# Fitting a minibinder to a RelE/ParE family toxin

The surface this binder covers is mostly helical: a hydrophobic strip bordered by acidic side chains, with arginines at one end. It belongs to a type II toxin-antitoxin system RelE/ParE family toxin from Acidimicrobiales, and the 68-residue minibinder lays two helices across it.

Target sequence: MPTRSVRLRERAAADIDRAVDFYLAEADTEVALRFVDAVARAVGQISRSPQSGSLQFSYELEIPGLRVRPLARFPYLVFYVVVDDVVDVWRILHTRRDIPSAIGDQIGT

Starting binder: MDEKEILEIFAFAFFIVGRRLRKLRRKASDPSVSEEDKKKYKKKIKKIEEILPELMDKFLKFFSEAKQ

A model of the two together, with the target as the first chain:
Amino acid sequence: MPTRSVRLRERAAADIDRAVDFYLAEADTEVALRFVDAVARAVGQISRSPQSGSLQFSYELEIPGLRVRPLARFPYLVFYVVVDDVVDVWRILHTRRDIPSAIGDQIGT
Amino acid sequence: MDEKEILEIFAFAFFIVGRRLRKLRRKASDPSVSEEDKKKYKKKIKKIEEILPELMDKFLKFFSEAKQ
Repeated sequence: MPTRSVRLRERAAADIDRAVDFYLAEADTEVALRFVDAVARAVGQISRSPQSGSLQFSYELEIPGLRVRPLARFPYLVFYVVVDDVVDVWRILHTRRDIPSAIGDQIGT
Repeated sequence: MDEKEILEIFAFAFFIVGRRLRKLRRKASDPSVSEEDKKKYKKKIKKIEEILPELMDKFLKFFSEAKQ
């Protein structure tokens, strides 16, 4: 199965920056590295199997095609859509975030 | 995990870390940023720079194991 191209939206990149800063401040370099590794692995899995992410938020948020995939061992969710064979990563959000509010700001961008 | 997958994962990881470092370095050099905030950015830069050697060591270990 061919690997899809992945686009990381600026807001998703900022989400990653915030999480890395958090783990560097609240834990250590090793934990922050594991987080970066978990993101990279999740993005790789999405690029190989883009249709495997859950649609559980798609209906709740009324955003057709919005998929979610959790990070291994971290309480974060990767939100993405597939557009023209490109994986468009919208956000990477902590599971305790107000997901409807956080994603609502993303609509249209 | 094969060599191609390892390269893709670590290329993305290095991209994330590199992007963050570039953004922080830009802020630390911005004349409109207060000296207090510049110190905060410089502290973050040092912490992020500590990730790079560990990320490289991890990459080399996995890549070596994939080649057997």

Every structure here is computed, and each effect is judged by how a prediction model rates the interface, with nothing measured in a lab. Each variant is made from, and compared with, the parent sequence, meaning the best design so far. Residues belong to the binder unless marked as the target's.

## R19I/K23L

On helix 1, R19 forms a salt bridge with target E10 and touches target A13, while K23 pairs with target E10 and D17. What happens when both become hydrophobic?

Prediction: Computed binding goes down sharply. The binder adopts a different pose, with I19 against target V36 and L23 among target V20, L24, T29, A32 and L33. The new side chains probably favor the hydrophobic strip over the acidic patch.

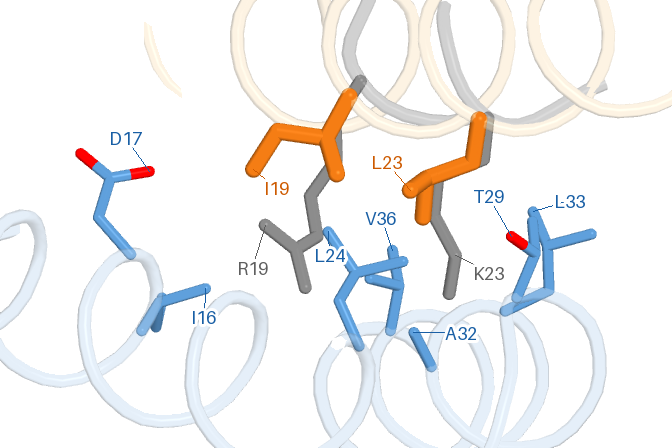
R19I/K23L near target L24, L33 and V36, with the old binder laid onto the new pose; old side chains are gray, new ones orange and target residues blue. Each close-up shows one of several predicted models, with close polar atoms joined by dashes; the text follows the consensus of the predictions, so the two can differ.

## A13M/R19H

A13, on helix 1, only grazes target V36 and A40, and R19 pairs with target E10. How do methionine and histidine fare here?

Prediction: The pair is predicted to be tolerated, and the parent sequence stays. M13 reaches target L33, V36 and D37, while H19 has no lasting contact and K23 loses target E10. Added packing may offset the lost charge pairing.

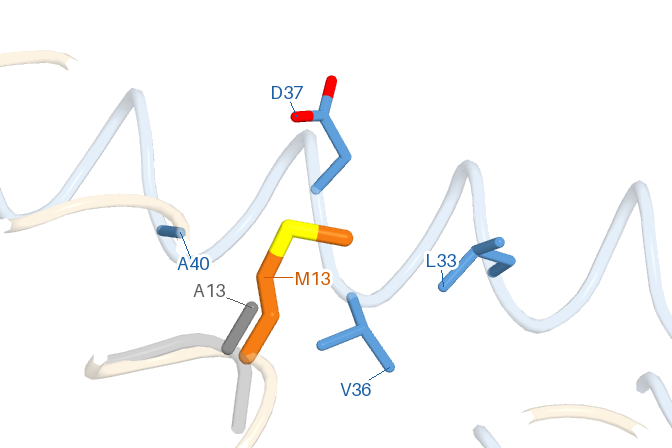
A13M beside target L33, V36, D37 and A40.

## E5H/A13L

E5, early in helix 1, forms a salt bridge with target R48, and A13 lies near target V36 and A40. What follows from histidine and leucine?

Prediction: The variant underperforms badly in silico. No reliable pose emerges, so contacts cannot show which mutation is responsible.

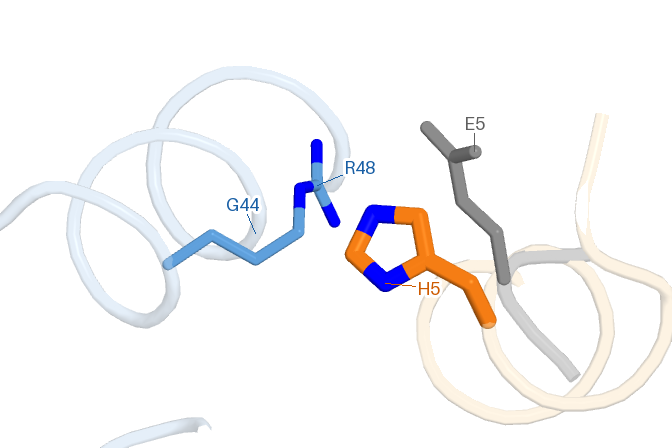
E5H laid onto the parent's pose, near target G44 and R48.

## R20Q/I51V

R20 bridges to target D17 and D21, while I51, on helix 2, rests against target L24 and T29. How does the interface respond to glutamine and valine?

Prediction: These mutations are predicted to be highly damaging, and the binder's placement becomes uncertain. Losing a charge at the acidic patch, trimming a hydrophobic contact, or both could account for it.

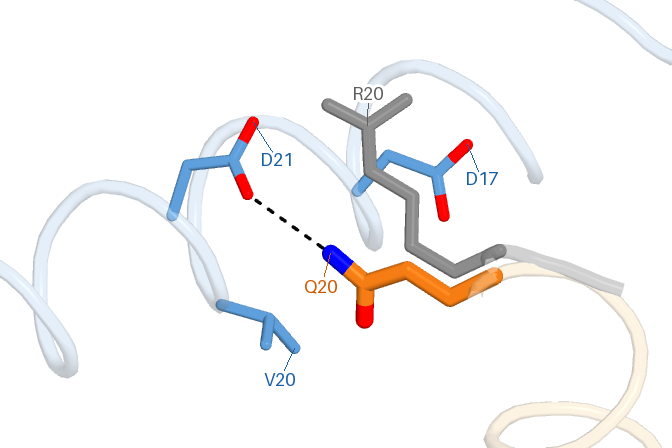
R20Q with target D17, V20 and D21.

## E5D/I16M

E5 pairs with target R48, and the binder's I16 meets the target's I16. What do a shorter acid and a more flexible hydrophobic side chain do?

Prediction: Computed binding goes down. D5 keeps the salt bridge, and M16 touches target L8, A13 and I16, so the contacts offer no clear explanation. Reaching more residues need not mean a better fit.

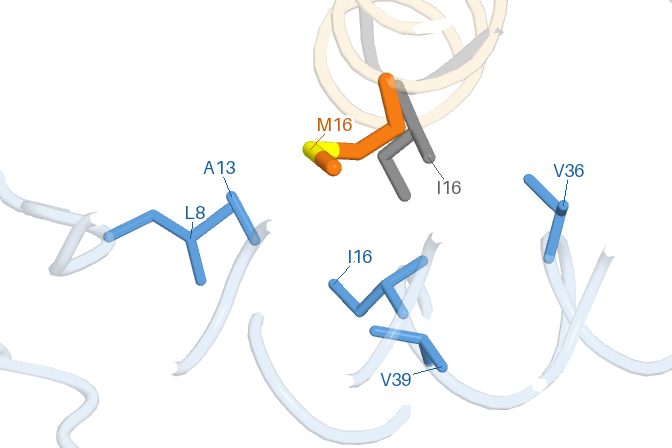
I16M among target L8, A13, I16, V36 and V39.

## I9E/L55N

I9 on helix 1 leans on target R41, and L55 on helix 2 on target L33. What if both turn polar?

Prediction: A large drop in computed binding follows. E9 touches target A40 and R41 and even gains a salt bridge to target R48, while N55 stays against target L33. The cost of partly burying polar groups probably outweighs the new charge pair.

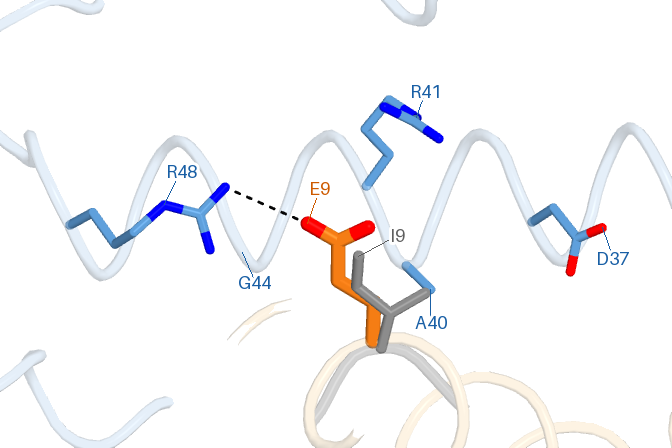
I9E near target A40, R41 and R48.

## K23H/I51N

K23 pairs with target E10 and D17, and I51 covers target L24 and T29. How do histidine and asparagine compare?

Prediction: They underperform severely in silico, leaving no dependable pose. Mostly neutral histidine is likely a poor substitute beside acids, and asparagine a poor partner for leucine, though their effects cannot be separated.

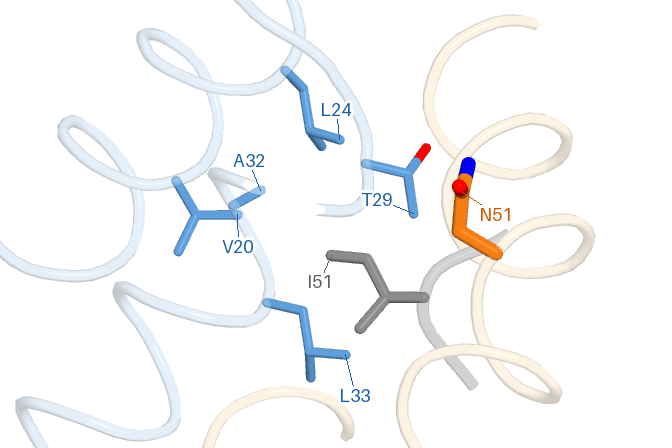
I51N laid onto the parent's pose, near target L24, T29 and L33.

## E8T/F12L

On helix 1, E8 just brushes target R48, while F12 nestles against target L8, A40 and V43. What comes of threonine and leucine?

Prediction: The change is predicted to be damaging. T8 makes no consistent contact, and L12 keeps target A40 and V43 but loses target L8. Leucine may be too short to fill the ring's space.

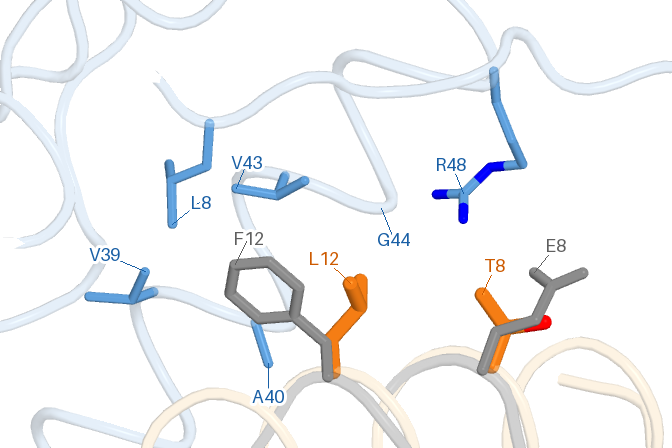
E8T/F12L with target L8, A40, V43 and R48.

## F12Y/K47H

F12 sits against target L8, A40 and V43, and K47 on helix 2 lies along target L24. What is the effect of tyrosine and histidine?

Prediction: Computed binding falls steeply, and the model cannot place the binder with confidence. Tyrosine's hydroxyl may not suit the nonpolar site, although K47H could contribute.

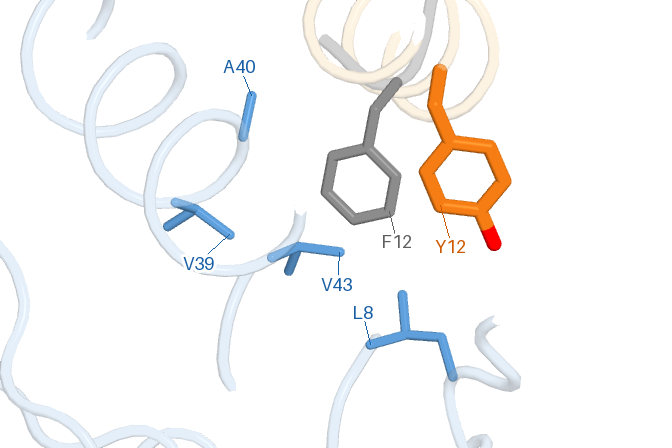
F12Y laid onto the parent's pose, among target L8, V39, A40 and V43.

## F12Y/I51Q

Here the same mutation of F12 accompanies glutamine in place of I51, the neighbor of target L24 and T29. How does this pairing do?

Prediction: It too is predicted to be very damaging, with no trustworthy pose. Tyrosine is the shared suspect, but it is not tested alone, and glutamine also brings a polar group to a hydrophobic contact.

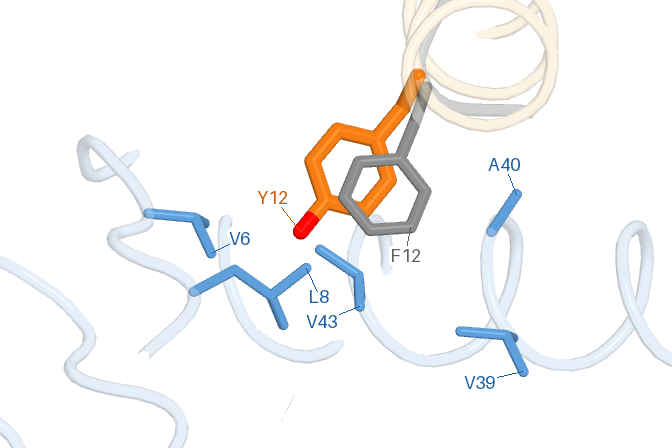
F12Y laid onto the parent's pose, near target V6, L8, A40 and V43.

## A13I/K58R

A13 scarcely reaches target V36 and A40, and K58 on helix 2 bridges to target D37. What happens when both grow?

Prediction: In silico, the variant underperforms by a wide margin. I13 contacts target V36, D37 and A40, but R58 finds no steady partner, V17 loses target V36, and E54 sits near the like-charged target E30. A rigid, branched side chain at 13 may shift how the helices sit, though K58R could share the blame.

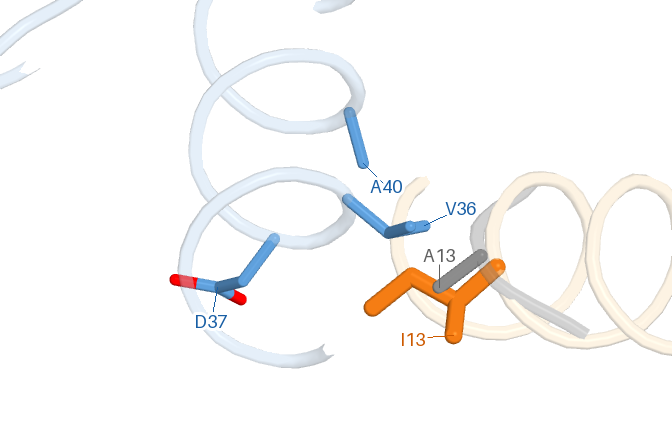
A13I beside target V36, D37 and A40.

## E8D/R19Q

E8 makes only glancing contact with target R48, whereas R19 engages target E10 and A13. Where do aspartate and glutamine leave the design?

Prediction: Computed binding declines. Neither new residue holds a contact, and K23 also loses its bridge to target E10. Weaker pairing with the acidic patch is a plausible cause.

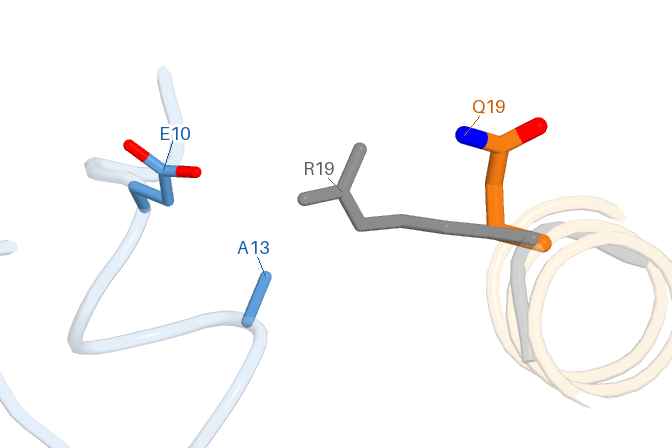
R19Q with target E10 and A13.

## I9A/K47Y

I9 touches target R41, and K47 touches target L24. What if the first shrinks and the second becomes aromatic?

Prediction: This variant underperforms the parent sequence in silico. A9 hardly reaches target A40, and although Y47 stays on target L24, I48 loses that contact. K58 trades target D37 for target E30. Thinner packing around either mutation may explain the result.

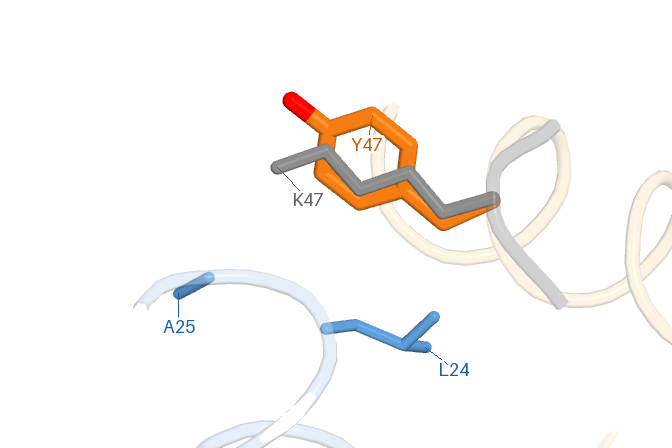
K47Y beside target L24 and A25.

## F12N/E54D

F12 occupies the site formed by target L8, A40 and V43, while E54 on helix 2 skims target T29, E30 and L33. How do smaller, polar replacements fare?

Prediction: They are predicted to be strongly damaging, and the pose is unresolved. Loss of the aromatic ring seems the likelier cause, since every variant that replaces F12 ranks lower.

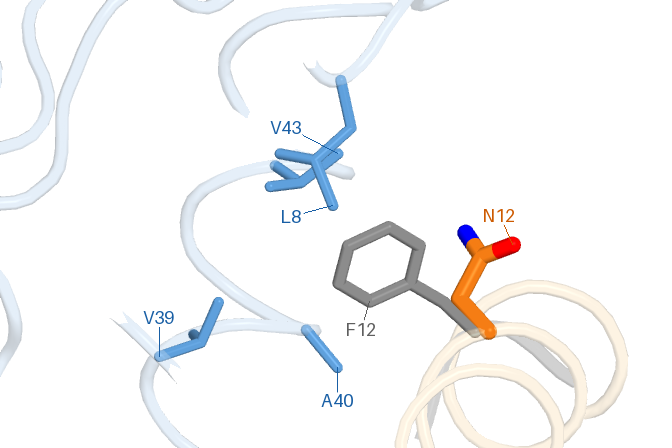
F12N laid onto the parent's pose, among target L8, V39, A40 and V43.

## E5Q/E8Q

E5 forms a salt bridge with target R48, which E8 only brushes. What does neutralizing both do?

Prediction: Computed binding is essentially unchanged, and the parent sequence is kept. Q5 still lies against target R48, while Q8 has no stable contact. This peripheral salt bridge appears dispensable.

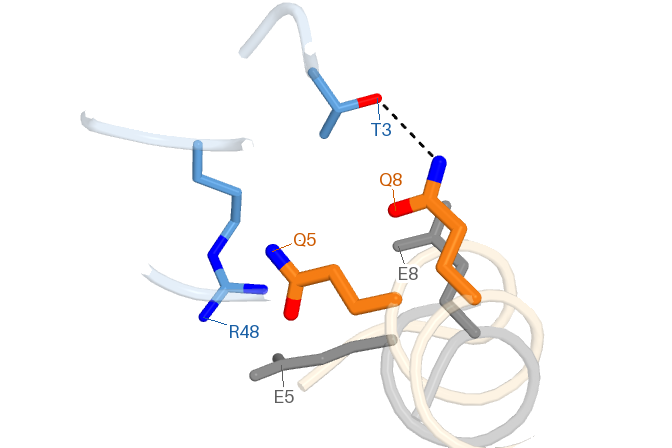
E5Q/E8Q with target T3 and R48.

## E54V/K58Y

E54 sits at the fringe of target T29, E30 and L33, and K58 pairs with target D37. What results from valine and tyrosine?

Prediction: The pair underperforms in silico. Both new residues touch target L33, and Y58 hydrogen-bonds to target E30 in place of the old salt bridge. The contacts do not explain the decline, though valine's low helix propensity might.

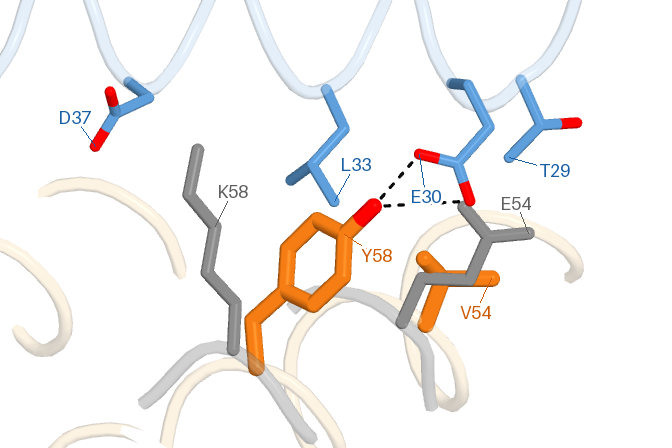
E54V/K58Y near target T29, E30, L33 and D37.

## I48V/I51L

On helix 2, I48 and I51 both press on target L24, and I51 also meets target T29. What do these conservative mutations bring?

Prediction: Computed binding goes up, and this variant becomes the parent sequence. L51 keeps target L24 and T29 and adds target L33, while V48 eases away from target L24. Elsewhere, I16 gains target V36 and E54 gains target L33, though K58 loses its salt bridge. Leucine's shape may suit the strip better, but neither mutation is tested alone.

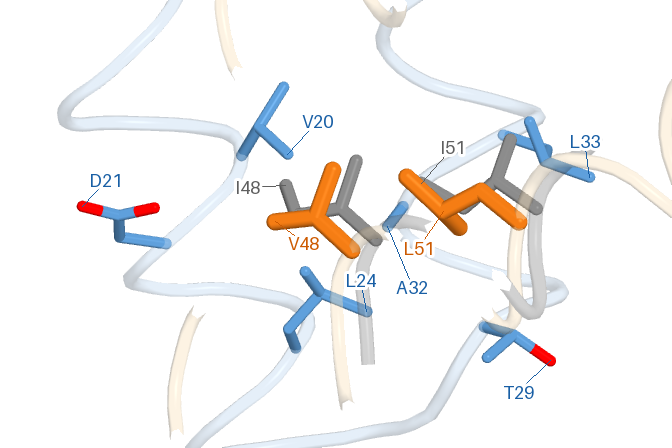
I48V/I51L among target V20, L24, T29 and L33.

## I9F/A13K

In the new parent sequence, I9 contacts target A40 and R41, and A13 lightly touches target V36. How do phenylalanine and lysine compare?

Prediction: The mutations are predicted to be advantageous, and both join the parent sequence. F9 spreads over target D37, A40 and R41. K13 lies along target V36, D37 and A40 and forms a salt bridge with that aspartate, while E5 loses its bridge to target R48. Broader packing and the new charge pair may both contribute.

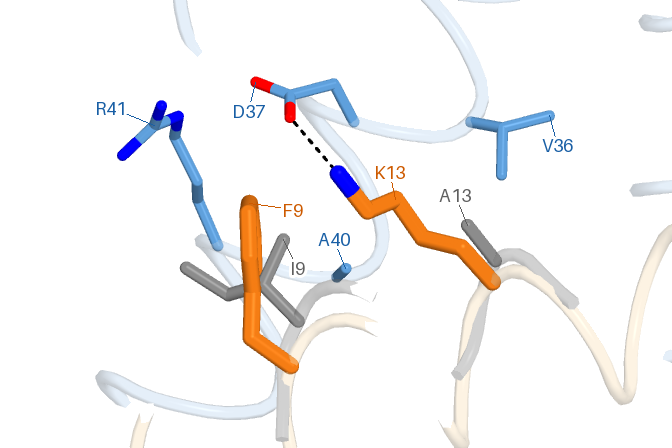
I9F/A13K with target V36, D37, A40 and R41.

## V17I/E50P

V17 on helix 1 now has no regular target contact, and E50 on helix 2 rests on target T29. What follows from isoleucine and proline?

Prediction: The variant performs about the same in silico and is not carried forward. I17 grazes target L33, P50 grazes target T29, and I16 loses target V36. Proline usually strains a helix, and the contacts do not show why it is tolerated here.

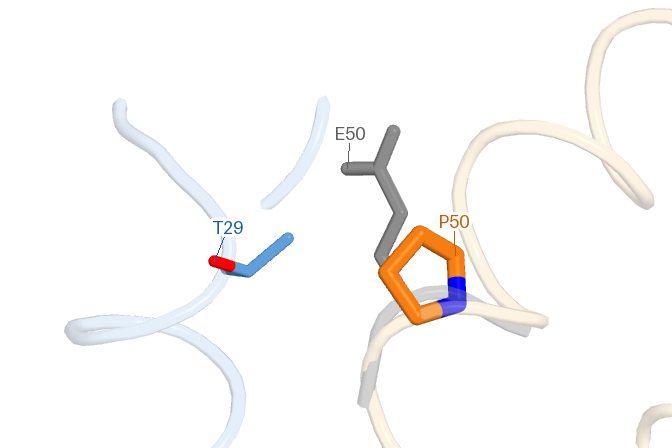
E50P beside target T29.

## The resulting design

The best design carries I9F/A13K/I48V/I51L. It far outperforms the starting binder in silico, and its interface is predicted with confidence.

Final binder: MDEKEILEFFAFKFFIVGRRLRKLRRKASDPSVSEEDKKKYKKKIKKVEELLPELMDKFLKFFSEAKQ

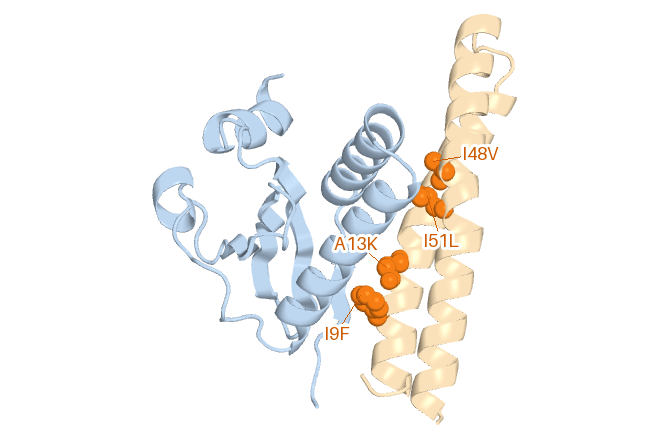
The final complex, with the target pale blue, the binder pale orange and the side chains that differ from the start as orange spheres.

## What this target wants

Because the mutations come in pairs, preferences at single positions are inferences. Along the hydrophobic strip, the predictions favor phenylalanine at binder position 12, against target L8, V39, A40 and V43, and isoleucine at 16, against target I16 and V36. On helix 2 they favor leucine at 51, spanning target L24, T29 and L33, together with valine at 48. Around target D37 and A40, they favor an aromatic ring at 9 combined with lysine at 13, which offers both a nonpolar stem and a charged tip.

Facing target E10, D17 and D21, the predictions favor positive side chains, supplied by R19, R20, K23 and K44. Of these, R19 can be replaced in at least one setting. The charges at 5 and 8 look optional, and positions 17 and 50 show some latitude.

The predictions argue against shrinking F12, placing polar residues at 9, 12, 51 or 55, and removing the charge at 20 or 23. They also caution against judging a mutation by its new contacts alone, since several variants gain packing or a salt bridge while computed binding goes down.